Designing a minibinder against a sheet edge of galectin

The edge of a beta sheet is an awkward thing to bind. Its exposed backbone groups need precisely aligned hydrogen-bond partners to replace water, while the side chains around them mix greasy surface with charge. The target here is such an edge on a galectin, a sugar-binding protein, from a jawed vertebrate.

Target sequence: MALRFEASYPEGLCPGWSVIVKGETSSNANMFEINFLCNAGDQIAFHFNPRFSDSRIVCNSFLSNRWGPEEVTDTFPLKEKEPFQIEIYSDPDYFHVSIDENKILQYKHRQKQLSAITKLQVVKDVRISSMEITKRGLY

Starting binder, 88 residues: PREHVYFLIFLHEKLPGVSIEKLLLENKPNEVVIKASAKSMLDPPEKVAEDVKKLVKEFAKRYGANVKLEKIEPKPGNIILAEFVLRE

Folding the sequences together gives this model.
Amino acid sequence: MALRFEASYPEGLCPGWSVIVKGETSSNANMFEINFLCNAGDQIAFHFNPRFSDSRIVCNSFLSNRWGPEEVTDTFPLKEKEPFQIEIYSDPDYFHVSIDENKILQYKHRQKQLSAITKLQVVKDVRISSMEITKRGLY
Amino acid sequence: PREHVYFLIFLHEKLPGVSIEKLLLENKPNEVVIKASAKSMLDPPEKVAEDVKKLVKEFAKRYGANVKLEKIEPKPGNIILAEFVLRE
Repeated sequence: MALRFEASYPEGLCPGWSVIVKGETSSNANMFEINFLCNAGDQIAFHFNPRFSDSRIVCNSFLSNRWGPEEVTDTFPLKEKEPFQIEIYSDPDYFHVSIDENKILQYKHRQKQLSAITKLQVVKDVRISSMEITKRGLY
Repeated sequence: PREHVYFLIFLHEKLPGVSIEKLLLENKPNEVVIKASAKSMLDPPEKVAEDVKKLVKEFAKRYGANVKLEKIEPKPGNIILAEFVLRE
């Protein structure tokens, strides 16, 4: 697995946190992932997976040793080799995702213990030009 | 693997009670610049600043890494400002 970024926040990275990823992909990119991970095991609270091969953004969670139902959006505003900005903001109910300042989806929390969401990873076919991680909200 | 990922993991593991409030990472052609604003929950910010200085040297030696501490400033309110540059 091609790890591009990882940071741990033991006091929690949800709610009230803003993550801004600036990056781009190569002309042959297949997919990349932004994952919000839990502090226990291999659990993924929020898996955000743009797939260039079929121009879909797939969101899911890996909890209780299994994947849940996929949430798919057909709005795919990313283009290979073009710079993009992805903003992921969390409130007590949802992750909110914007690409290039346009909101594209929201994802209702399946991991209900939000303080257990303690790690951010970016993996696979993406080149990160910058990362900004900031606590914006008080919850 | 890029050295800045391991560097952040290394610092996190060695700095208990330090909470990063803002992190900015810029990935440039020959270097990665990391700027952080952190809050010290356990130790005085001056002690954390000294620990960061030692940890940067330890990381550089242990992994053969070109990491430099460009800024380390303890501030009122248990705040620490830090800037790191990692070069190839």

All structures and binding effects below come from computation, not experiment. In the starting model, binder residues E21, L23, L25 and N27 pair backbone to backbone with target K135, I133, M131 and S129, respectively. The binder's first helix lays V5, I9 and H12 along the target stretch from L3 to P10. Every substitution is in the binder, and each mutant is built on and compared with the current lead, initially the starting design.

1. E21D shortens a loop glutamate whose backbone pairs with target K135. This variant is predicted to engage the target about as strongly as the current lead, which stays. D21 loses the pairing and only grazes target W17, I133, T134 and K135, so that bond seems dispensable here.

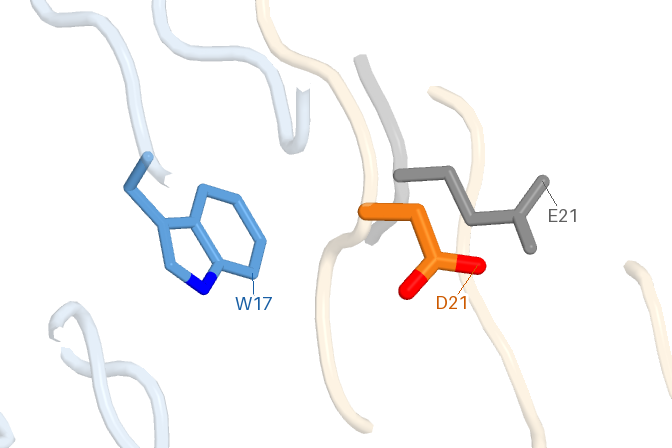
E21D beside target W17, with the old side chain gray, the new one orange and target residues blue. These views use one predicted model apiece and draw its polar contacts as dashes; the text follows the consensus of the predictions, so the two can differ.

2. L23Y+N27M changes the binder's first strand, where L23 rests against target F5 and I133, and N27 touches target S129 and hydrogen-bonds to the I128 backbone. The pair is expected to weaken binding and is dropped. Backbone pairing survives, but Y23 leans on target Y9 instead, and M27 meets target F5 without bonding to I128. Either the bulky ring or the missing amide could be responsible.

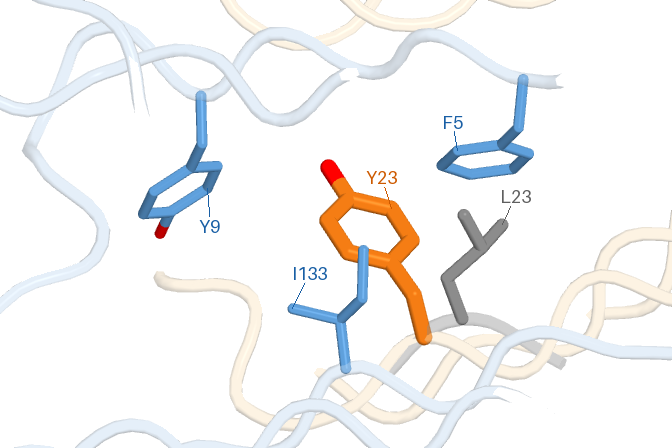
L23Y with target F5, Y9 and I133.

3. L25K replaces a strand leucine that contacts target F5 and pairs with the M131 backbone. The predicted consequence is greatly weakened binding, so leucine stays. No reliable bound arrangement emerges, plausibly because a charged amine is costly to bury against a nonpolar patch.

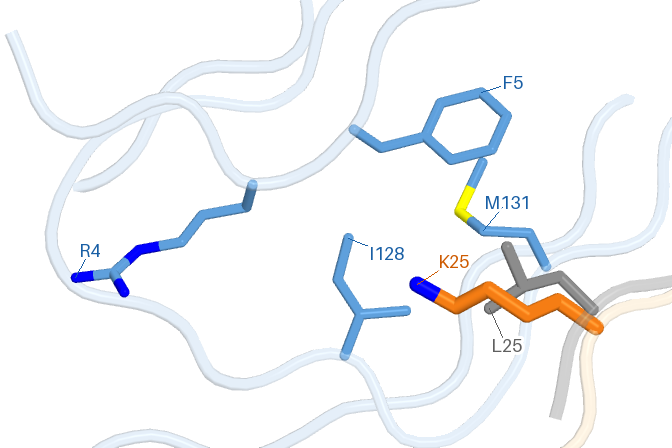
L25K overlaid on the earlier pose, with target R4, F5, I128 and M131.

4. L8H alters a helix leucine that only brushes target F5 and E6. It likely favors complex formation in the model and becomes the current lead. H8 settles against target A7, binder H12 gains target Y9, and binder E21 gains packing with target K135, while binder V5 and L23 lose target L3 and F5, respectively. The benefit may come from this redistribution as much as from histidine itself.

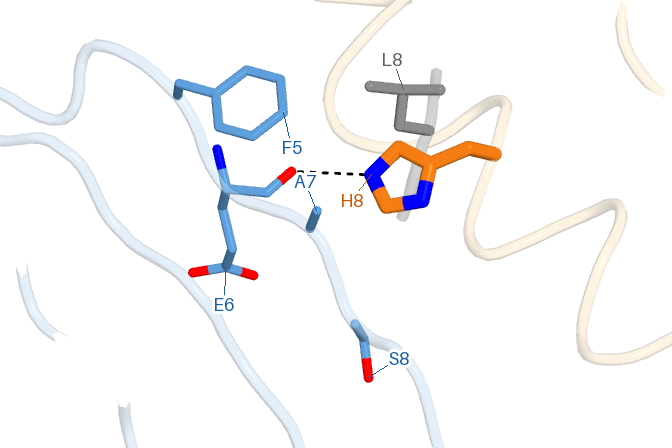
L8H with target F5, E6, A7 and S8.

5. R2P replaces an arginine near the N terminus that has no lasting target contact. If tested, it is predicted to come out about level with the current lead, so it is not kept. P2 touches target R4 and several other contacts rearrange, apparently without net benefit.

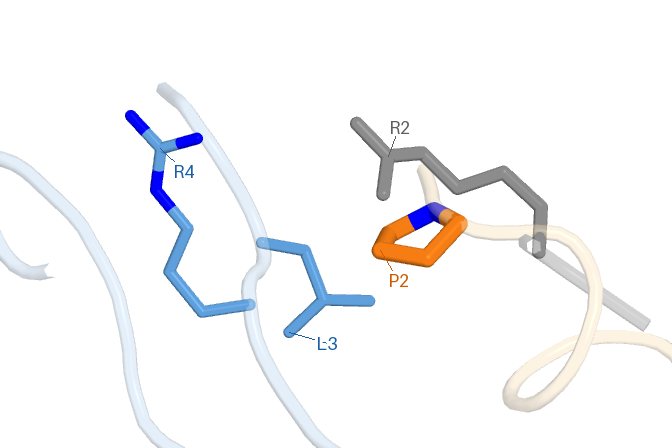
R2P with target L3 and R4.

6. S19D changes a loop serine lying just within reach of target E11. It would seem to leave predicted affinity far lower, and is rejected. There is no dependable complex to inspect, but repulsion between the new carboxylate and target E11 is a reasonable guess.

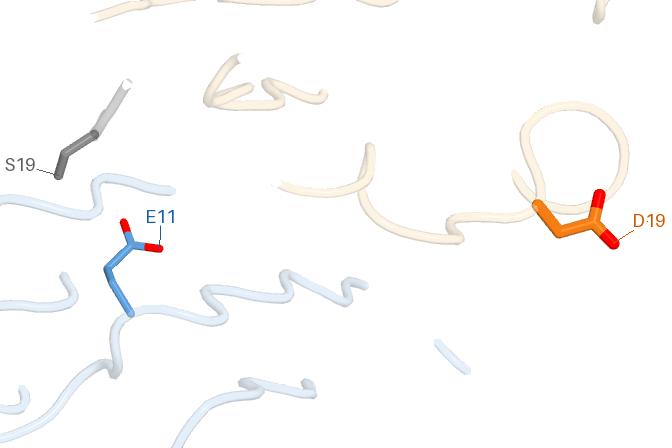
S19D overlaid on the earlier pose, with target E11.

7. R2P+I9T changes the noncontacting arginine along with a helix isoleucine that now rests on target S8. In the model, this variant engages the target more strongly than the current lead, and both substitutions carry forward. T9 keeps the packing and adds a hydrogen bond to the target S8 backbone, while P2 has no steady partner. Since R2P alone is neutral, the likely contributor is threonine, which is beta-branched like isoleucine but offers a hydroxyl.

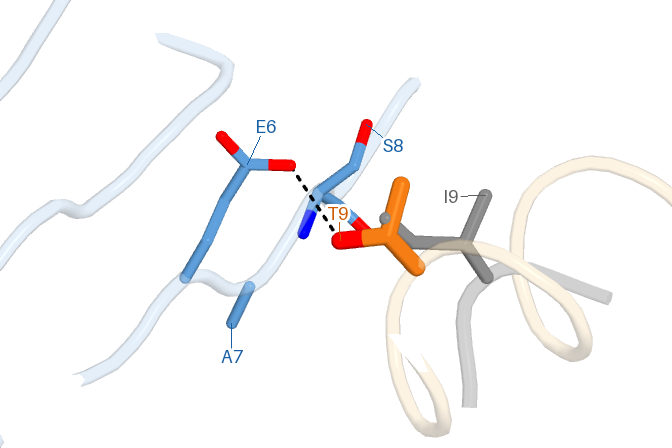
I9T with target E6, A7 and S8.

8. S19N+E21M alters the loop, where S19 skims target E11 and W17, and E21 holds target K135 through backbone pairing, packing and a salt bridge. The combination is expected to weaken binding and is set aside. N19 presses against target E11 and binder K22 reaches target T134, but M21 keeps only the pairing and packing. The lost salt bridge or the larger residue at 19 could explain the cost.

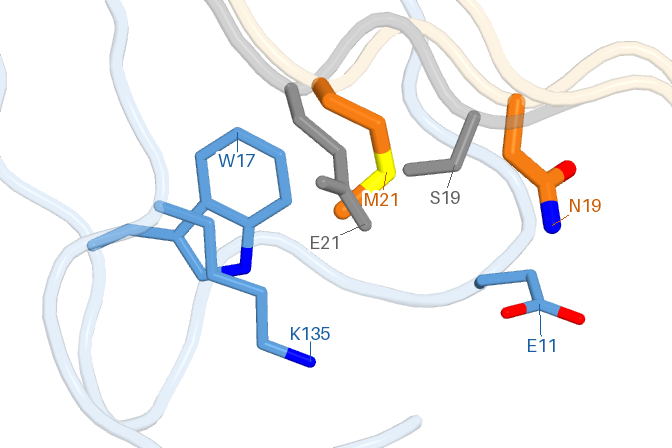
S19N+E21M with target E11, W17 and K135.

9. S19R puts a positive charge in place of that same serine near target E11 and W17. The computed consequence is weakened binding, so serine remains. R19 hardly reaches target E11 and K135 and forms no salt bridge, while binder H12 loses target P10. Size may matter more here than complementary charge.

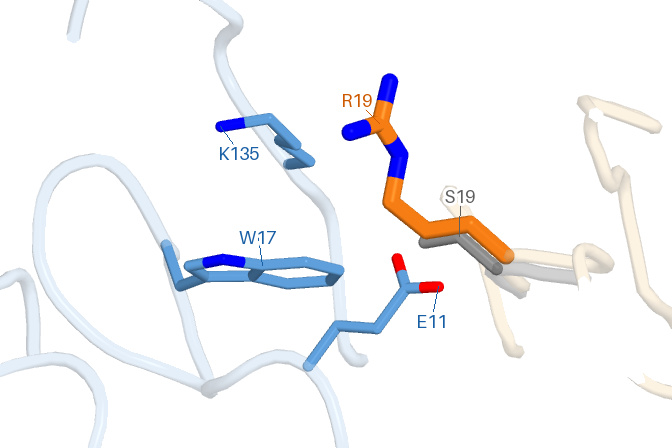
S19R with target E11, W17 and K135.

10. H8L+E21P+L25F spans helix, loop and strand. H8 contacts target A7 and hydrogen-bonds to Y9, E21 forms its salt bridge with target K135, and L25 sits on target F5. The set likely favors complex formation in the model and becomes the current lead. L8 meets target F5, P21 keeps just the backbone bond to target K135, and F25 spreads across target F5, I128, S130 and M131. Broader aromatic packing is an attractive explanation, but no mutant isolates it.

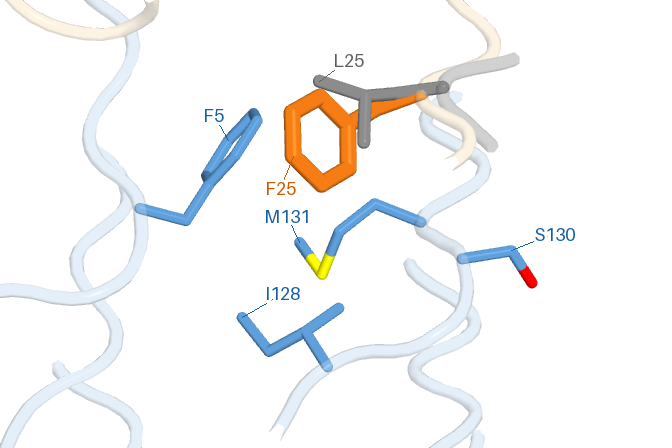
L25F with target F5, I128, S130 and M131.

11. H12Y+L23F+E26R replaces a helix histidine lying on target S8 and P10, the leucine paired with target I133, and a strand glutamate grazing target S129 and S130. If tested, it is expected to fall far behind the current lead, which stands. The model cannot place this binder reliably. Crowding by the larger rings is possible, though the substitutions cannot be separated.

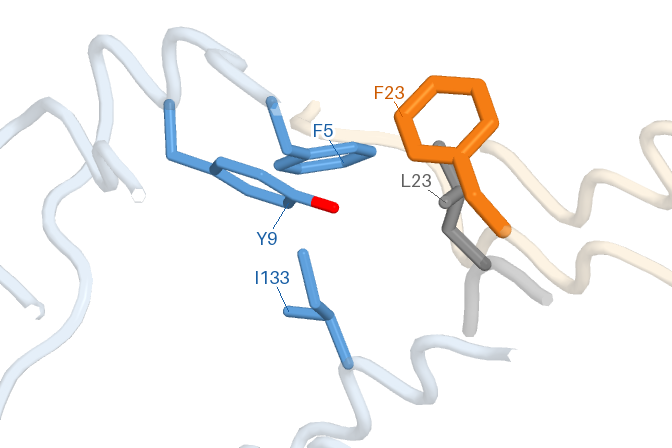
L23F overlaid on the earlier pose, with target F5, Y9 and I133.

12. S19T adds a methyl group to the serine, which now rests against target E11. It would seem to leave computed affinity about where it was, and is not adopted. T19 makes the same contact, consistent with a preference for a small hydroxyl-bearing residue.

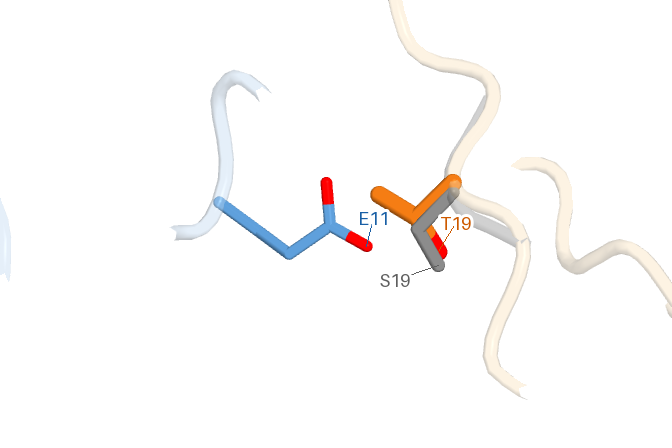
S19T with target E11.

13. V5I+L23P+N27F changes a helix valine touching target L3, F5 and E6, the leucine paired with target I133, and the asparagine bonded to target I128 and S129. This variant is predicted to engage the target far less strongly than the current lead and is discarded. No trustworthy pose results. Proline lacks the backbone NH used in strand pairing and phenylalanine lacks asparagine's amide, so either could undermine the strand's attachment.

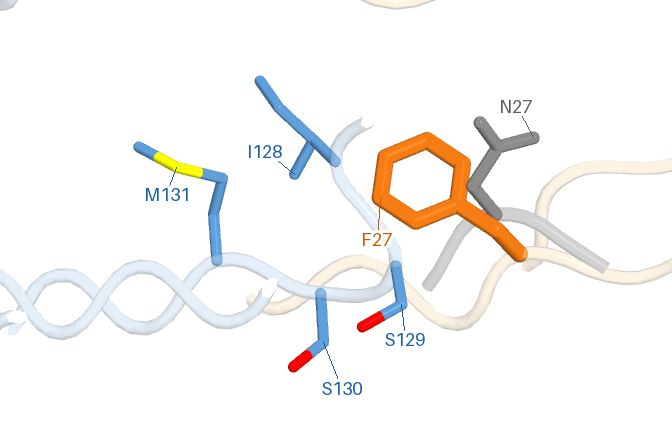
N27F overlaid on the earlier pose, with target I128, S129, S130 and M131.

14. P21F+L23D replaces the residues whose backbones pair with target K135 and I133. It is expected to weaken binding sharply, leaving the lead unchanged. The bound geometry is uncertain. Aspartate is a poor strand former and would bring charge to a nonpolar spot, although P21F may contribute too.

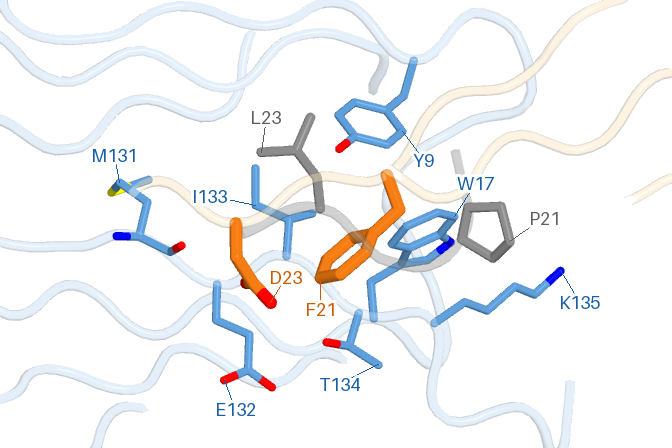
P21F+L23D overlaid on the earlier pose, with target Y9, W17 and M131 through K135.

15. L23A trims the leucine paired with target I133 to a methyl side chain. The modelled consequence is much weaker binding, so leucine is retained. The binder shifts: A23 pairs with target M131 instead, the helix contacts rearrange, and binder P1 and P2 leave target L3. Although L23 shows only a backbone contact in the current lead, its side chain probably helps hold the strand in register.

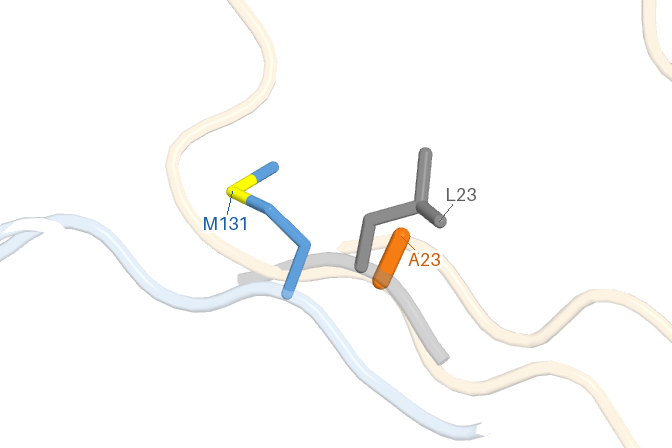
L23A with target M131, the earlier binder overlaid on the new pose.

16. L8R+H12Y changes the helix, where L8 contacts target F5 and H12 contacts target S8 and P10. The calculation suggests that it strongly disfavors complex formation, and it is dropped. Y12 lies against target Y9, P10 and E11 and hydrogen-bonds to E11, but R8 merely brushes target E6, and binder H4 loses its bond to the target R4 backbone. Lost nonpolar packing at 8 may outweigh the new contacts, or tyrosine may itself be costly.

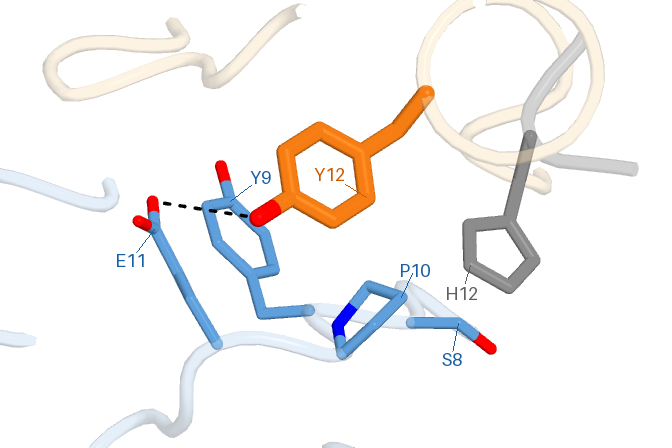
H12Y with target S8, Y9, P10 and E11.

17. H12Q+I20D swaps the histidine on target S8 and P10 and a loop isoleucine lightly touching target Y9 and W17. If tested, it is predicted to trail the current lead by a wide margin, so neither substitution stays. No convincing complex is found. Removing the histidine ring or placing a carboxylate beside aromatic residues could each be to blame.

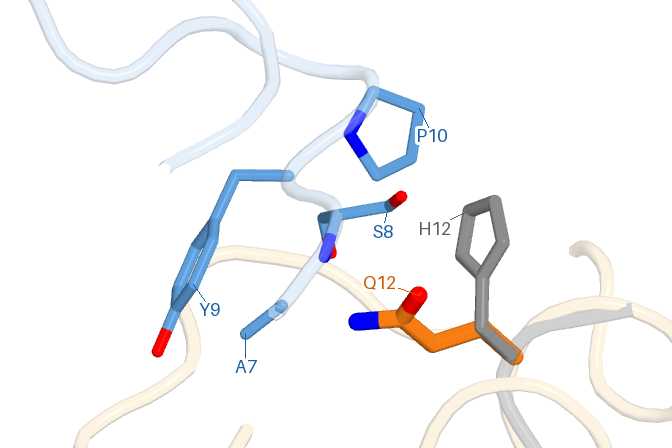
H12Q overlaid on the earlier pose, with target A7, S8, Y9 and P10.

18. P1M replaces the N-terminal proline, which rests on target L3. It would seem to leave predicted affinity higher, and becomes the current lead. M1 has no persistent target contact. Binder L8 gains target A7, and binder T9 gains a hydrogen bond to target E6 and packing with S8, while binder P2, H4 and V5 lose contacts. The helix may settle differently, but the contacts do not clearly explain the gain.

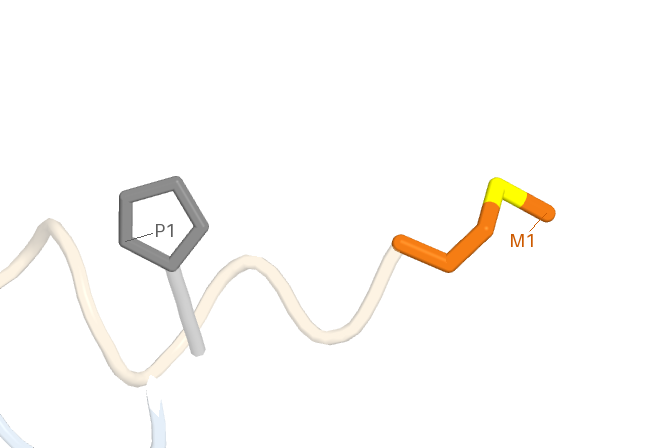
P1M, with the earlier binder overlaid on the new pose.

19. E13M+L23R replaces a helix glutamate that touches and hydrogen-bonds to target S8, and the leucine that now both pairs with and leans on target I133. This variant is predicted to engage the target far less strongly than the current lead and is rejected. With no reliable pose, the lost hydrogen bond and a charge beside target I133 are both only suspects.

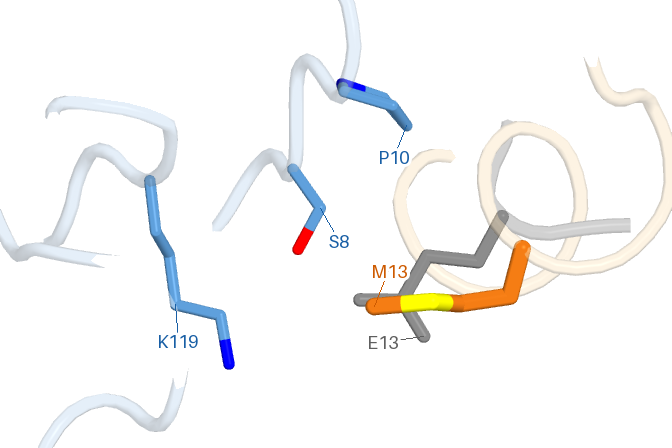
E13M overlaid on the earlier pose, with target S8, P10 and K119.

The best design overall is mutant 18, which carries P1M+R2P+I9T+E21P+L25F, with position 8 back at leucine. It is predicted to bind far better than the start, and its interface is modelled with confidence.

Final sequence: MPEHVYFLTFLHEKLPGVSIPKLLFENKPNEVVIKASAKSMLDPPEKVAEDVKKLVKEFAKRYGANVKLEKIEPKPGNIILAEFVLRE

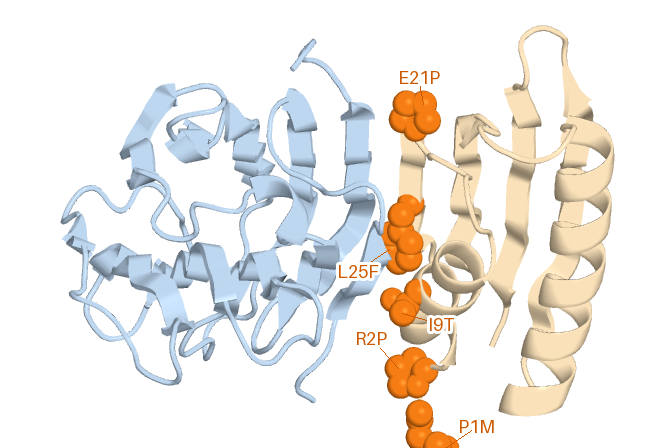
The final complex, with the target pale blue, the binder pale orange and side chains that differ from the start as orange spheres.

The predictions favor a binder that extends the target's sheet, with positions 21, 23, 25 and 27 paired to target K135, I133, M131 and S129. Leucine is preferred at 23, where every mutant tried fares worse, though only alanine is tried alone. Position 25 suits a large hydrophobic residue against target F5 and M131, and asparagine at 27 supplies a bond to the target I128 backbone. Position 21 is more tolerant and does not appear to need a salt bridge.

On the binder's helix, the favored design places nonpolar V5 and L8 against target L3, F5 and A7, followed by polar T9, H12 and E13, which hydrogen-bond with target E6, S8 and E11. Histidine is also workable at binder position 8, and position 19 does best with serine or threonine. The predictions argue against charge at binder positions 19 and 25 and against trimming L23. Less directly, from combined substitutions, they also discourage charge, proline or aromatic rings at 23, and replacing H12 or N27.